The target is a DUF2283 domain-containing protein.

Target sequence: MKMFYDPEVDALTIILVEDKAEESEEVLPNVIFDYSKDGKVISIEILKAKKTLEALENLNKLLEAVGRP

Starting nanobody, numbered sequentially along the chain: QVQLVESGGGLVQAGDSLRVSCAGSGFTFRGYTMGWFRQAPGKEREFVASIKSFGITYYADSVRGRFTISRDNAESMMYLQMNSLKPEDTAVYYCAAADPLSGIKLPPGKIDYWGQGTQVTVSS

Here is the predicted structure of the unmutated complex.
Amino acid sequence: MKMFYDPEVDALTIILVEDKAEESEEVLPNVIFDYSKDGKVISIEILKAKKTLEALENLNKLLEAVGRP
Amino acid sequence: QVQLVESGGGLVQAGDSLRVSCAGSGFTFRGYTMGWFRQAPGKEREFVASIKSFGITYYADSVRGRFTISRDNAESMMYLQMNSLKPEDTAVYYCAAADPLSGIKLPPGKIDYWGQGTQVTVSS
Repeated sequence: MKMFYDPEVDALTIILVEDKAEESEEVLPNVIFDYSKDGKVISIEILKAKKTLEALENLNKLLEAVGRP
Repeated sequence: QVQLVESGGGLVQAGDSLRVSCAGSGFTFRGYTMGWFRQAPGKEREFVASIKSFGITYYADSVRGRFTISRDNAESMMYLQMNSLKPEDTAVYYCAAADPLSGIKLPPGKIDYWGQGTQVTVSS
């Protein structure tokens, strides 16, 4: 797994597998999954990363609150 | 002002190799998904290959295994290495830039910037 952040464009890239992409999908706002031809996720791009990661953290806090006994 | 300038086209023989280049300026090159399209006489412009900022690539079936797309973000350059050229590869080759949200297949309607094109001619 290779991971790096580009501060000039505020983008986080995560390469899970070095393979050729067959398809890409914006699975959440500013979150892109790239898929191999067998349907596995090979890379993830997170655009506007500072704001996007903050939004994801807030969603996680909501899930924790709803899941409490 | 955004510019994409292709170079390296020419006349070659079938089976030869050729490398075409695209120089980008006036925008943050590193932040774009880049691609090559081509247009043969009497045909529609067709997708050839694309490359994301950090090197994930996608190829049209007709060129897969023969063509290699690459980029140099520090120099704002993209390249297409074309091996085992066929007469069917004869076309004007266009550099293209698209927002990363456009995906890797680069629908022509989602291209933000186009180059002027460079002619590649492959004789039999």

All structures and outcomes here come from computed predictions of the interface, and no affinity has been measured.

## Step 1: positions 31 and 54

What happens when the binder takes G to S at position 31, in CDR1, and F to T at position 54, in CDR2? Predicted binding is reduced. The pair adds a small hydroxyl side chain and removes an aromatic ring, but neither design is placed reliably on the target, so contacts cannot explain the loss. The starting design remains the baseline.

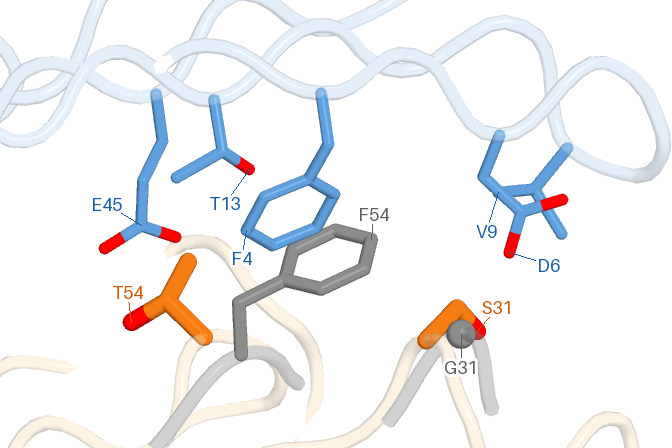
Binder edits G to S at position 31 and F to T at position 54 near target F4, D6 and T13, with old side chains gray, new ones orange and target residues blue. Dashes in these pictures mark polar contacts in a single prediction; the text follows the consensus of the predictions, so the two can differ.

## Step 2: position 104

How does I to W at position 104, in the binder's CDR3, fare? It scores below the baseline and is dropped. Tryptophan offers more hydrophobic surface than isoleucine and needs more room. With the binding geometry uncertain before and after, there is no telling whether size is the problem.

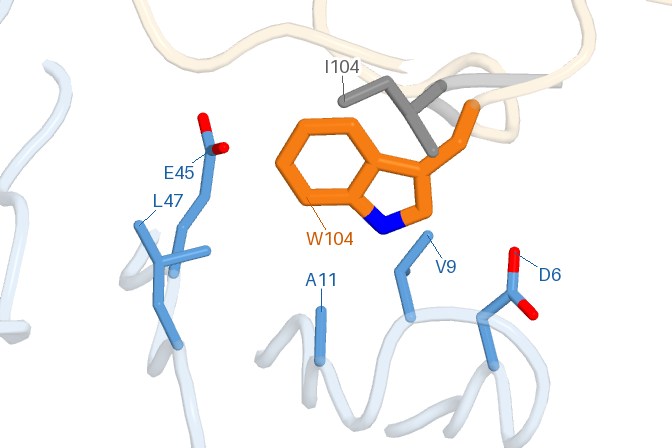
I to W at position 104 near target V9, A11 and L47, with the old binder laid onto the new pose.

## Step 3: position 101

What about L to F at position 101, also in CDR3? This variant is predicted to bind worse, so leucine stays. The edit trades a branched hydrophobic side chain for a flat, larger one, and neither has dependable contacts to compare.

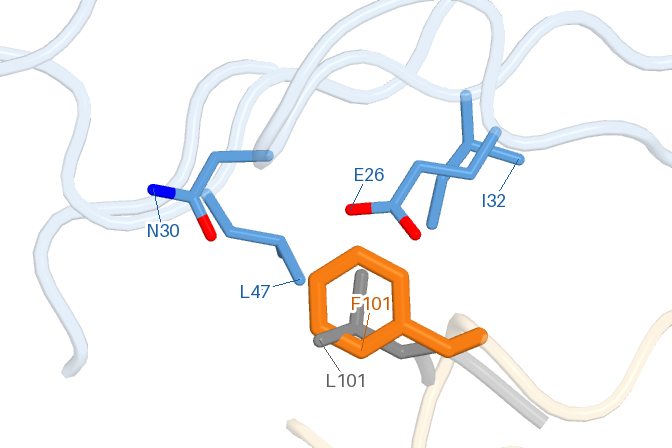
L to F at position 101, beside target E26, N30, I32 and L47.

## Step 4: position 52

What does K to Q at position 52 do in CDR2? The edit is computed to be unfavorable and is set aside. Glutamine keeps a long polar side chain but gives up the positive charge. That could matter against a target so rich in acidic residues, though neither model is firm enough to show a lost partner.

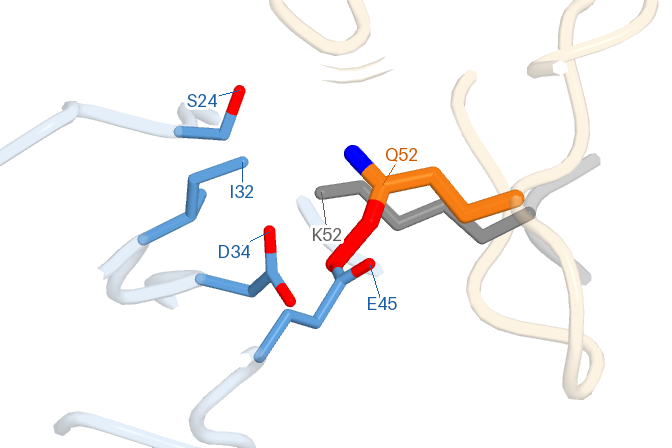
K to Q at position 52, with target S24, D34 and E45.

## Step 5: positions 54 and 103

How does the binder respond to F to N at position 54 together with G to Y at position 103? Predicted binding is reduced, and neither edit is kept. CDR2 loses a ring while CDR3 gains one in place of a flexible glycine. The placement stays uncertain, and either edit could be responsible.

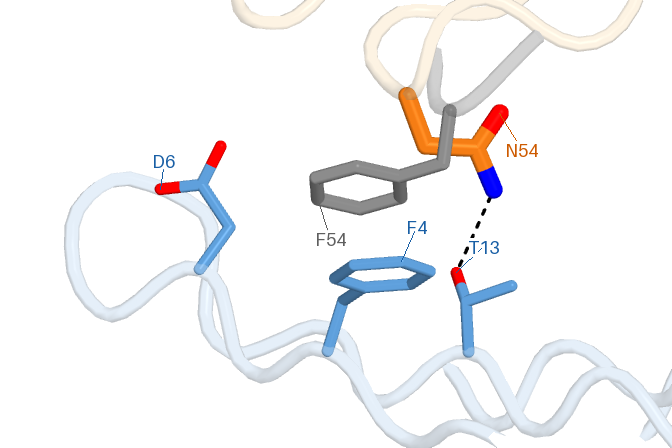
F to N at position 54, near target F4, D6 and T13.

## Step 6: positions 58 and 103

What comes of Y to D at position 58, in CDR2, paired with G to S at position 103? The pair scores below the baseline and is discarded. An added negative charge may suit an acidic target poorly, and serine restricts the backbone more than glycine does. No trustworthy contacts support either explanation.

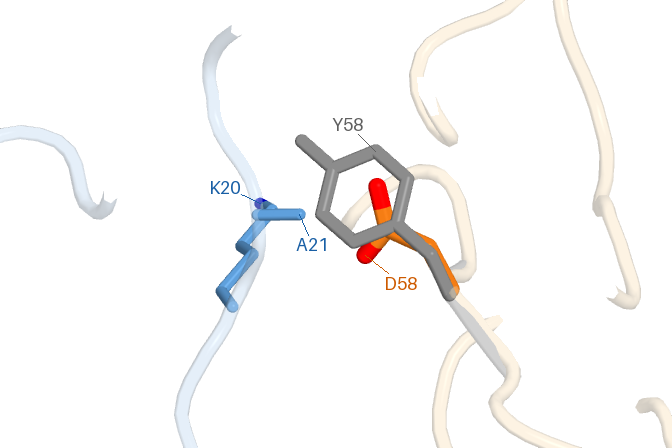
Y to D at position 58 near target K20 and A21, with the old binder laid onto the new pose.

## Step 7: position 105

Does K to F at position 105, in CDR3, change the picture? The design is predicted to bind worse, so lysine stays. As in step 4, a positive charge disappears, this time in exchange for a hydrophobic ring. Charge is a plausible cause, but the models do not settle where either side chain lies on the target.

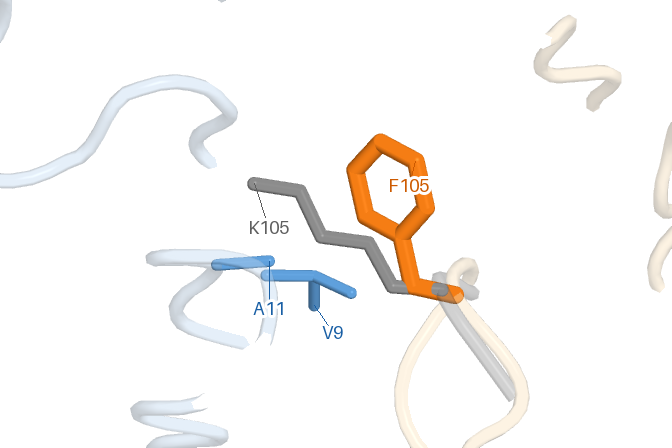
K to F at position 105 near target V9 and A11, with the old binder laid onto the new pose.

## Step 8: positions 30 and 54

What if R to S at position 30, in CDR1, comes with F to P at position 54? The combination is computed to be unfavorable and is left behind. One edit removes a positive charge, while the other constrains the CDR2 backbone. Their effects cannot be separated, and there is still no reliable interface to inspect.

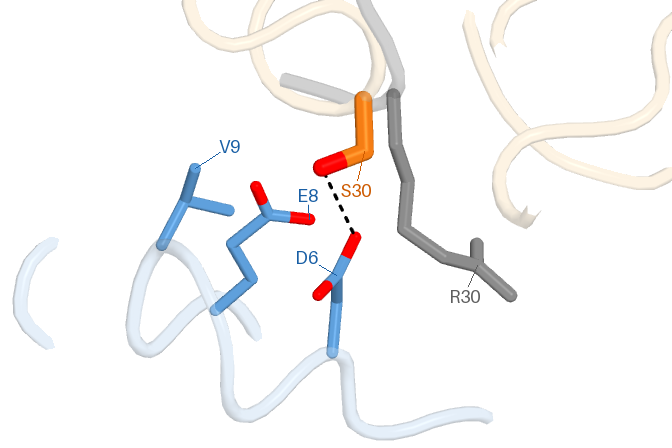
R to S at position 30, alongside target D6, E8 and V9.

## Step 9: position 54

How does F to T at position 54 do alone? Predicted binding is essentially unchanged, and the starting design remains the baseline. The model does become readable, however: binder T54 rests against T13 on a target strand, whereas the phenylalanine had no dependable placement. Since threonine alone is about neutral, the loss in step 1 probably comes from the serine at binder position 31, alone or in combination.

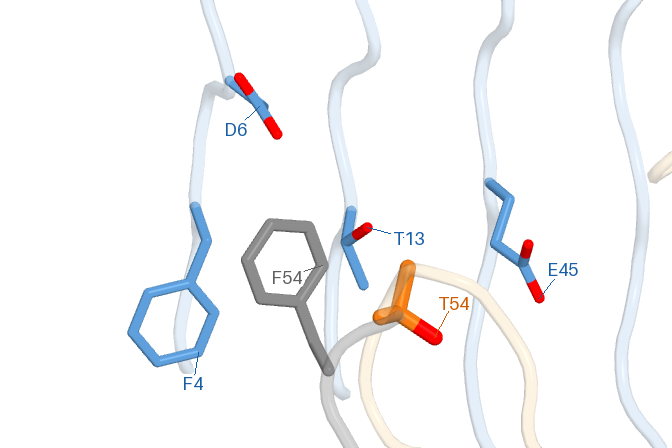
F to T at position 54, with target F4, D6, T13 and E45.

## Step 10: position 58

What is the effect of Y to W at position 58? It scores below the baseline, and tyrosine is retained. The side chain stays aromatic but grows and loses its hydroxyl. Both models are too uncertain to show which difference matters.

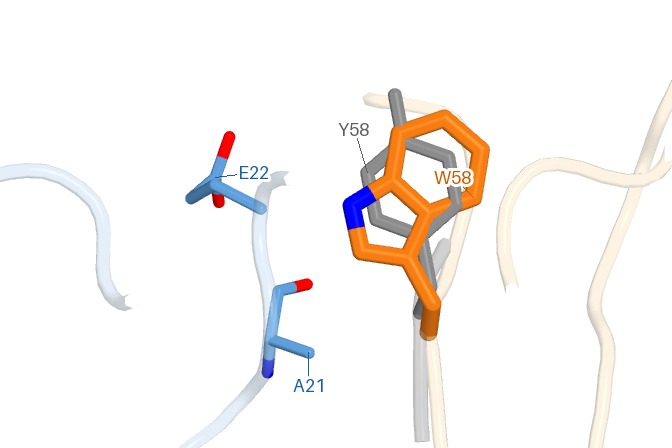
Y to W at position 58, next to target A21 and E22.

## Step 11: position 56

Where does I to R at position 56, in CDR2, lead? Predicted binding is reduced, so the edit is dropped. No reliable contacts account for this, but it suggests that positive charge does not help just anywhere, even against an acidic target.

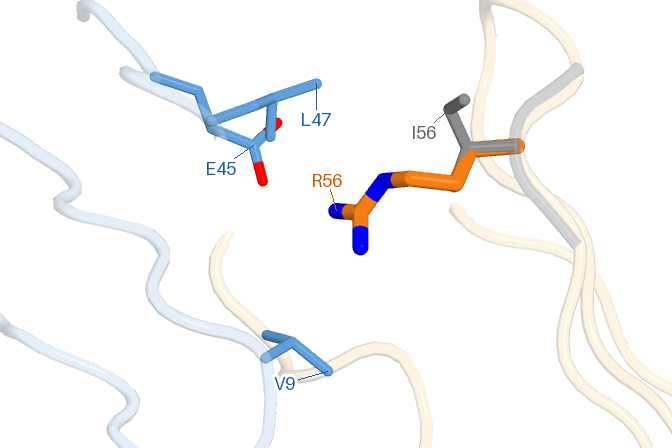
I to R at position 56 near target V9, E45 and L47, with the old binder laid onto the new pose.

## Step 12: positions 56 and 58

And I to D at position 56 with Y to S at position 58? This design is predicted to bind worse and is not carried forward. Two sizable CDR2 side chains become small and polar, one of them negative. Lost hydrophobic surface or charge repulsion could contribute, but the unresolved geometry leaves the cause open.

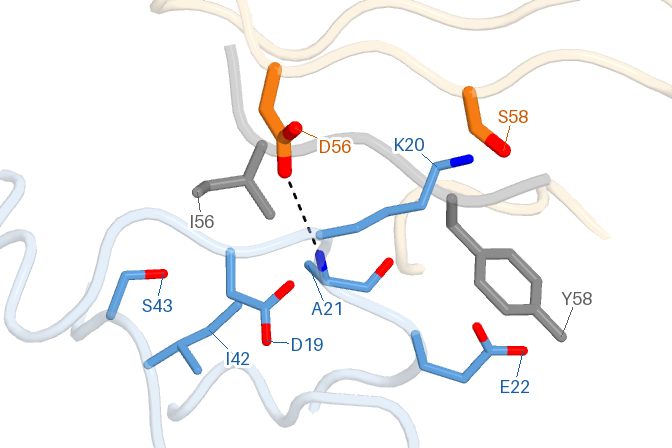
I to D at position 56 and Y to S at position 58, near target D19, K20, E22 and S43.

## Step 13: positions 54 and 104

What follows from F to W at position 54 plus I to D at position 104? Together they are computed to be unfavorable, and the baseline holds. CDR2 gets a bigger ring, and CDR3 swaps a hydrophobic residue for an acid. With no settled interface on either side of the comparison, neither edit can be singled out.

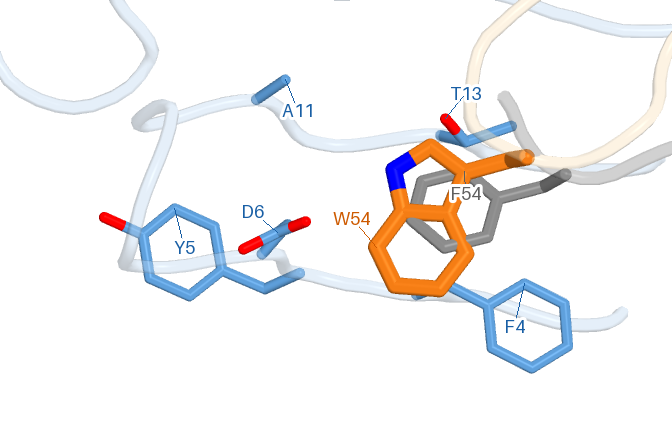
F to W at position 54, near target F4, D6, A11 and T13.

## Step 14: positions 103 and 105

How do G to K at position 103 and K to S at position 105 work out? They score below the baseline, and both are dropped. In effect, a lysine moves two places along CDR3 while net charge stays constant. The lysine's location or the glycine's flexibility may matter, though the models offer no firm contacts to decide.

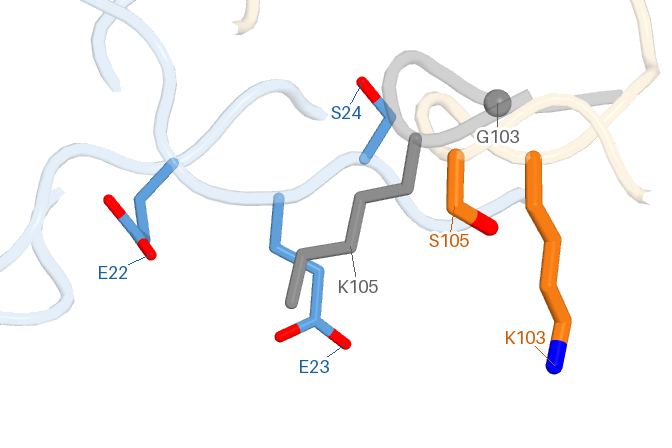
G to K at position 103 and K to S at position 105, with target E22, E23 and S24.

## Step 15: position 54

What does F to V at position 54 bring? Predicted binding is improved, and this design becomes the baseline. Where phenylalanine had no reliable placement, binder V54 sits against target T13.

Threonine touches the same residue in step 9 and has nearly the same shape, with a hydroxyl in place of one of valine's methyl groups. The comparison suggests that this spot suits a side chain that is both compact and nonpolar. The asparagine, proline and tryptophan variants say less, because each came with a second edit.

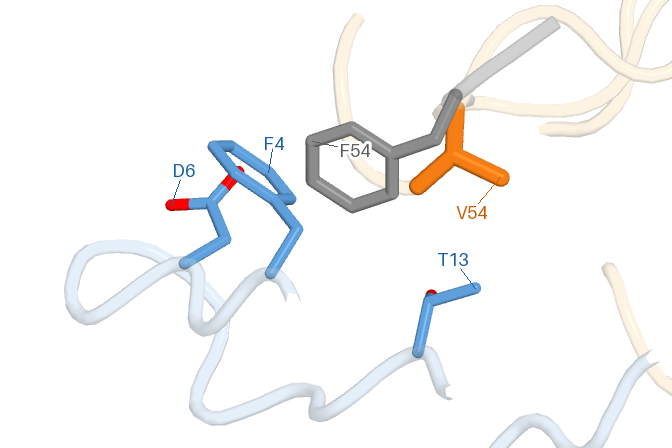
F to V at position 54, beside target F4, D6 and T13.

## Step 16: positions 53 and 105

With V54 in the binder, what do S to R at position 53 and K to R at position 105 do? The design is predicted to bind better, and both edits join the baseline.

In CDR2, binder S53 had no consistent contact with the target. R53 forms salt bridges with target D6 and E45 and a hydrogen bond to target T13. In CDR3, binder K105 already had a salt bridge with target E23. R105 keeps it, lies against that residue, and adds both a salt bridge to target E22 and a hydrogen bond to its backbone.

Other contacts shift too. Binder K52 loses its hydrogen bond to target S24 and settles against target D34, while the backbone of binder I104 gains a hydrogen bond to target S24. Arginine's long reach and broad charged tip let it engage several partners at once, which plausibly suits these acidic strands. Neither edit is tested alone, so the credit belongs to the pair.

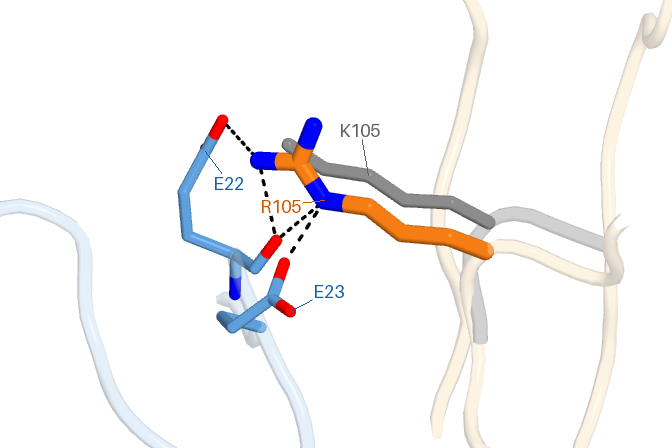
K to R at position 105, with target E22 and E23.

## Step 17: position 101

What happens with L to K at position 101? It scores above the baseline and is kept. Binder L101 lay against target E26, I32 and L47. K101 gives up the I32 contact but still touches E26 and L47, adds a salt bridge to E26, and both touches and hydrogen-bonds to N30 in a target loop.

This patch mixes hydrophobic and polar groups. Lysine probably suits it because its carbon chain can replace some of leucine's contact while its amine finds polar partners. Phenylalanine, tried on the starting design in step 3, has no such charged tip.

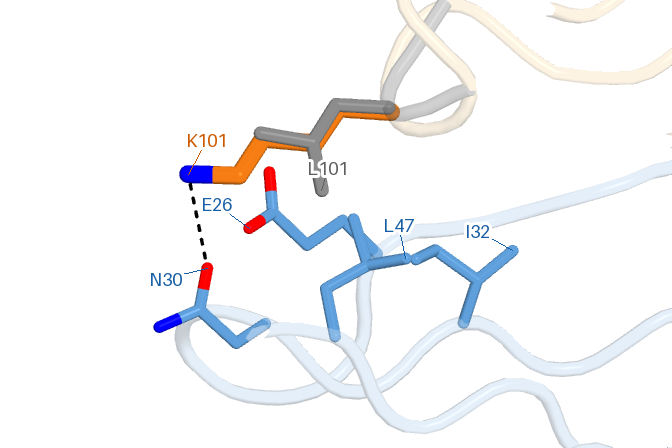
L to K at position 101, among target E26, N30, I32 and L47.

## What the predictions favor

The best design overall carries S to R at position 53, F to V at position 54, L to K at position 101 and K to R at position 105. It is predicted to bind far better than the starting nanobody, with moderate confidence in the modelled interface.

Final sequence: QVQLVESGGGLVQAGDSLRVSCAGSGFTFRGYTMGWFRQAPGKEREFVASIKRVGITYYADSVRGRFTISRDNAESMMYLQMNSLKPEDTAVYYCAAADPKSGIRLPPGKIDYWGQGTQVTVSS

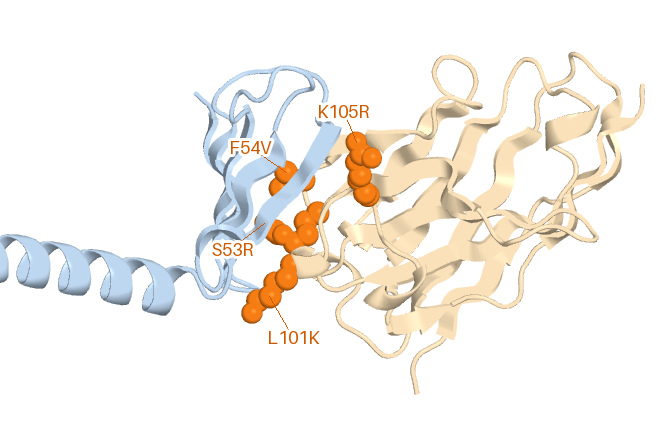
The whole final complex, with the target pale blue, the binder pale orange and side chains that differ from the start as orange spheres.

Above all, the predictions favor long, positively charged side chains placed within reach of the target's acids. In the final model, binder R30 pairs with target D6 and E8, and binder K52 with target D34 and E45. Binder R53 keeps its links to target E45 and T13, though its salt bridge to D6 no longer appears. From CDR3, binder K101 engages target E26 and N30, and binder R105 engages target E22 and E23.

Close packing fills in around those charges. Binder position 54 does best with compact, nonpolar valine against target T13. Binder Y58 rests on target E22, and binder P100 on target L47. Binder I104 lies against target E23 and hydrogen-bonds through its backbone to target S24.

The edits to avoid are less certain, since they were tried on a starting design with no reliable placement. There, the predictions disfavor glutamine at binder position 52, phenylalanine at 101 or 105, and tryptophan at 58 or 104. Every design with an added aspartate also scores lower, though always alongside another edit. Arginine at binder position 56 is computed to be unfavorable as well, so the predictions favor positive charge where it has a specific partner on the target.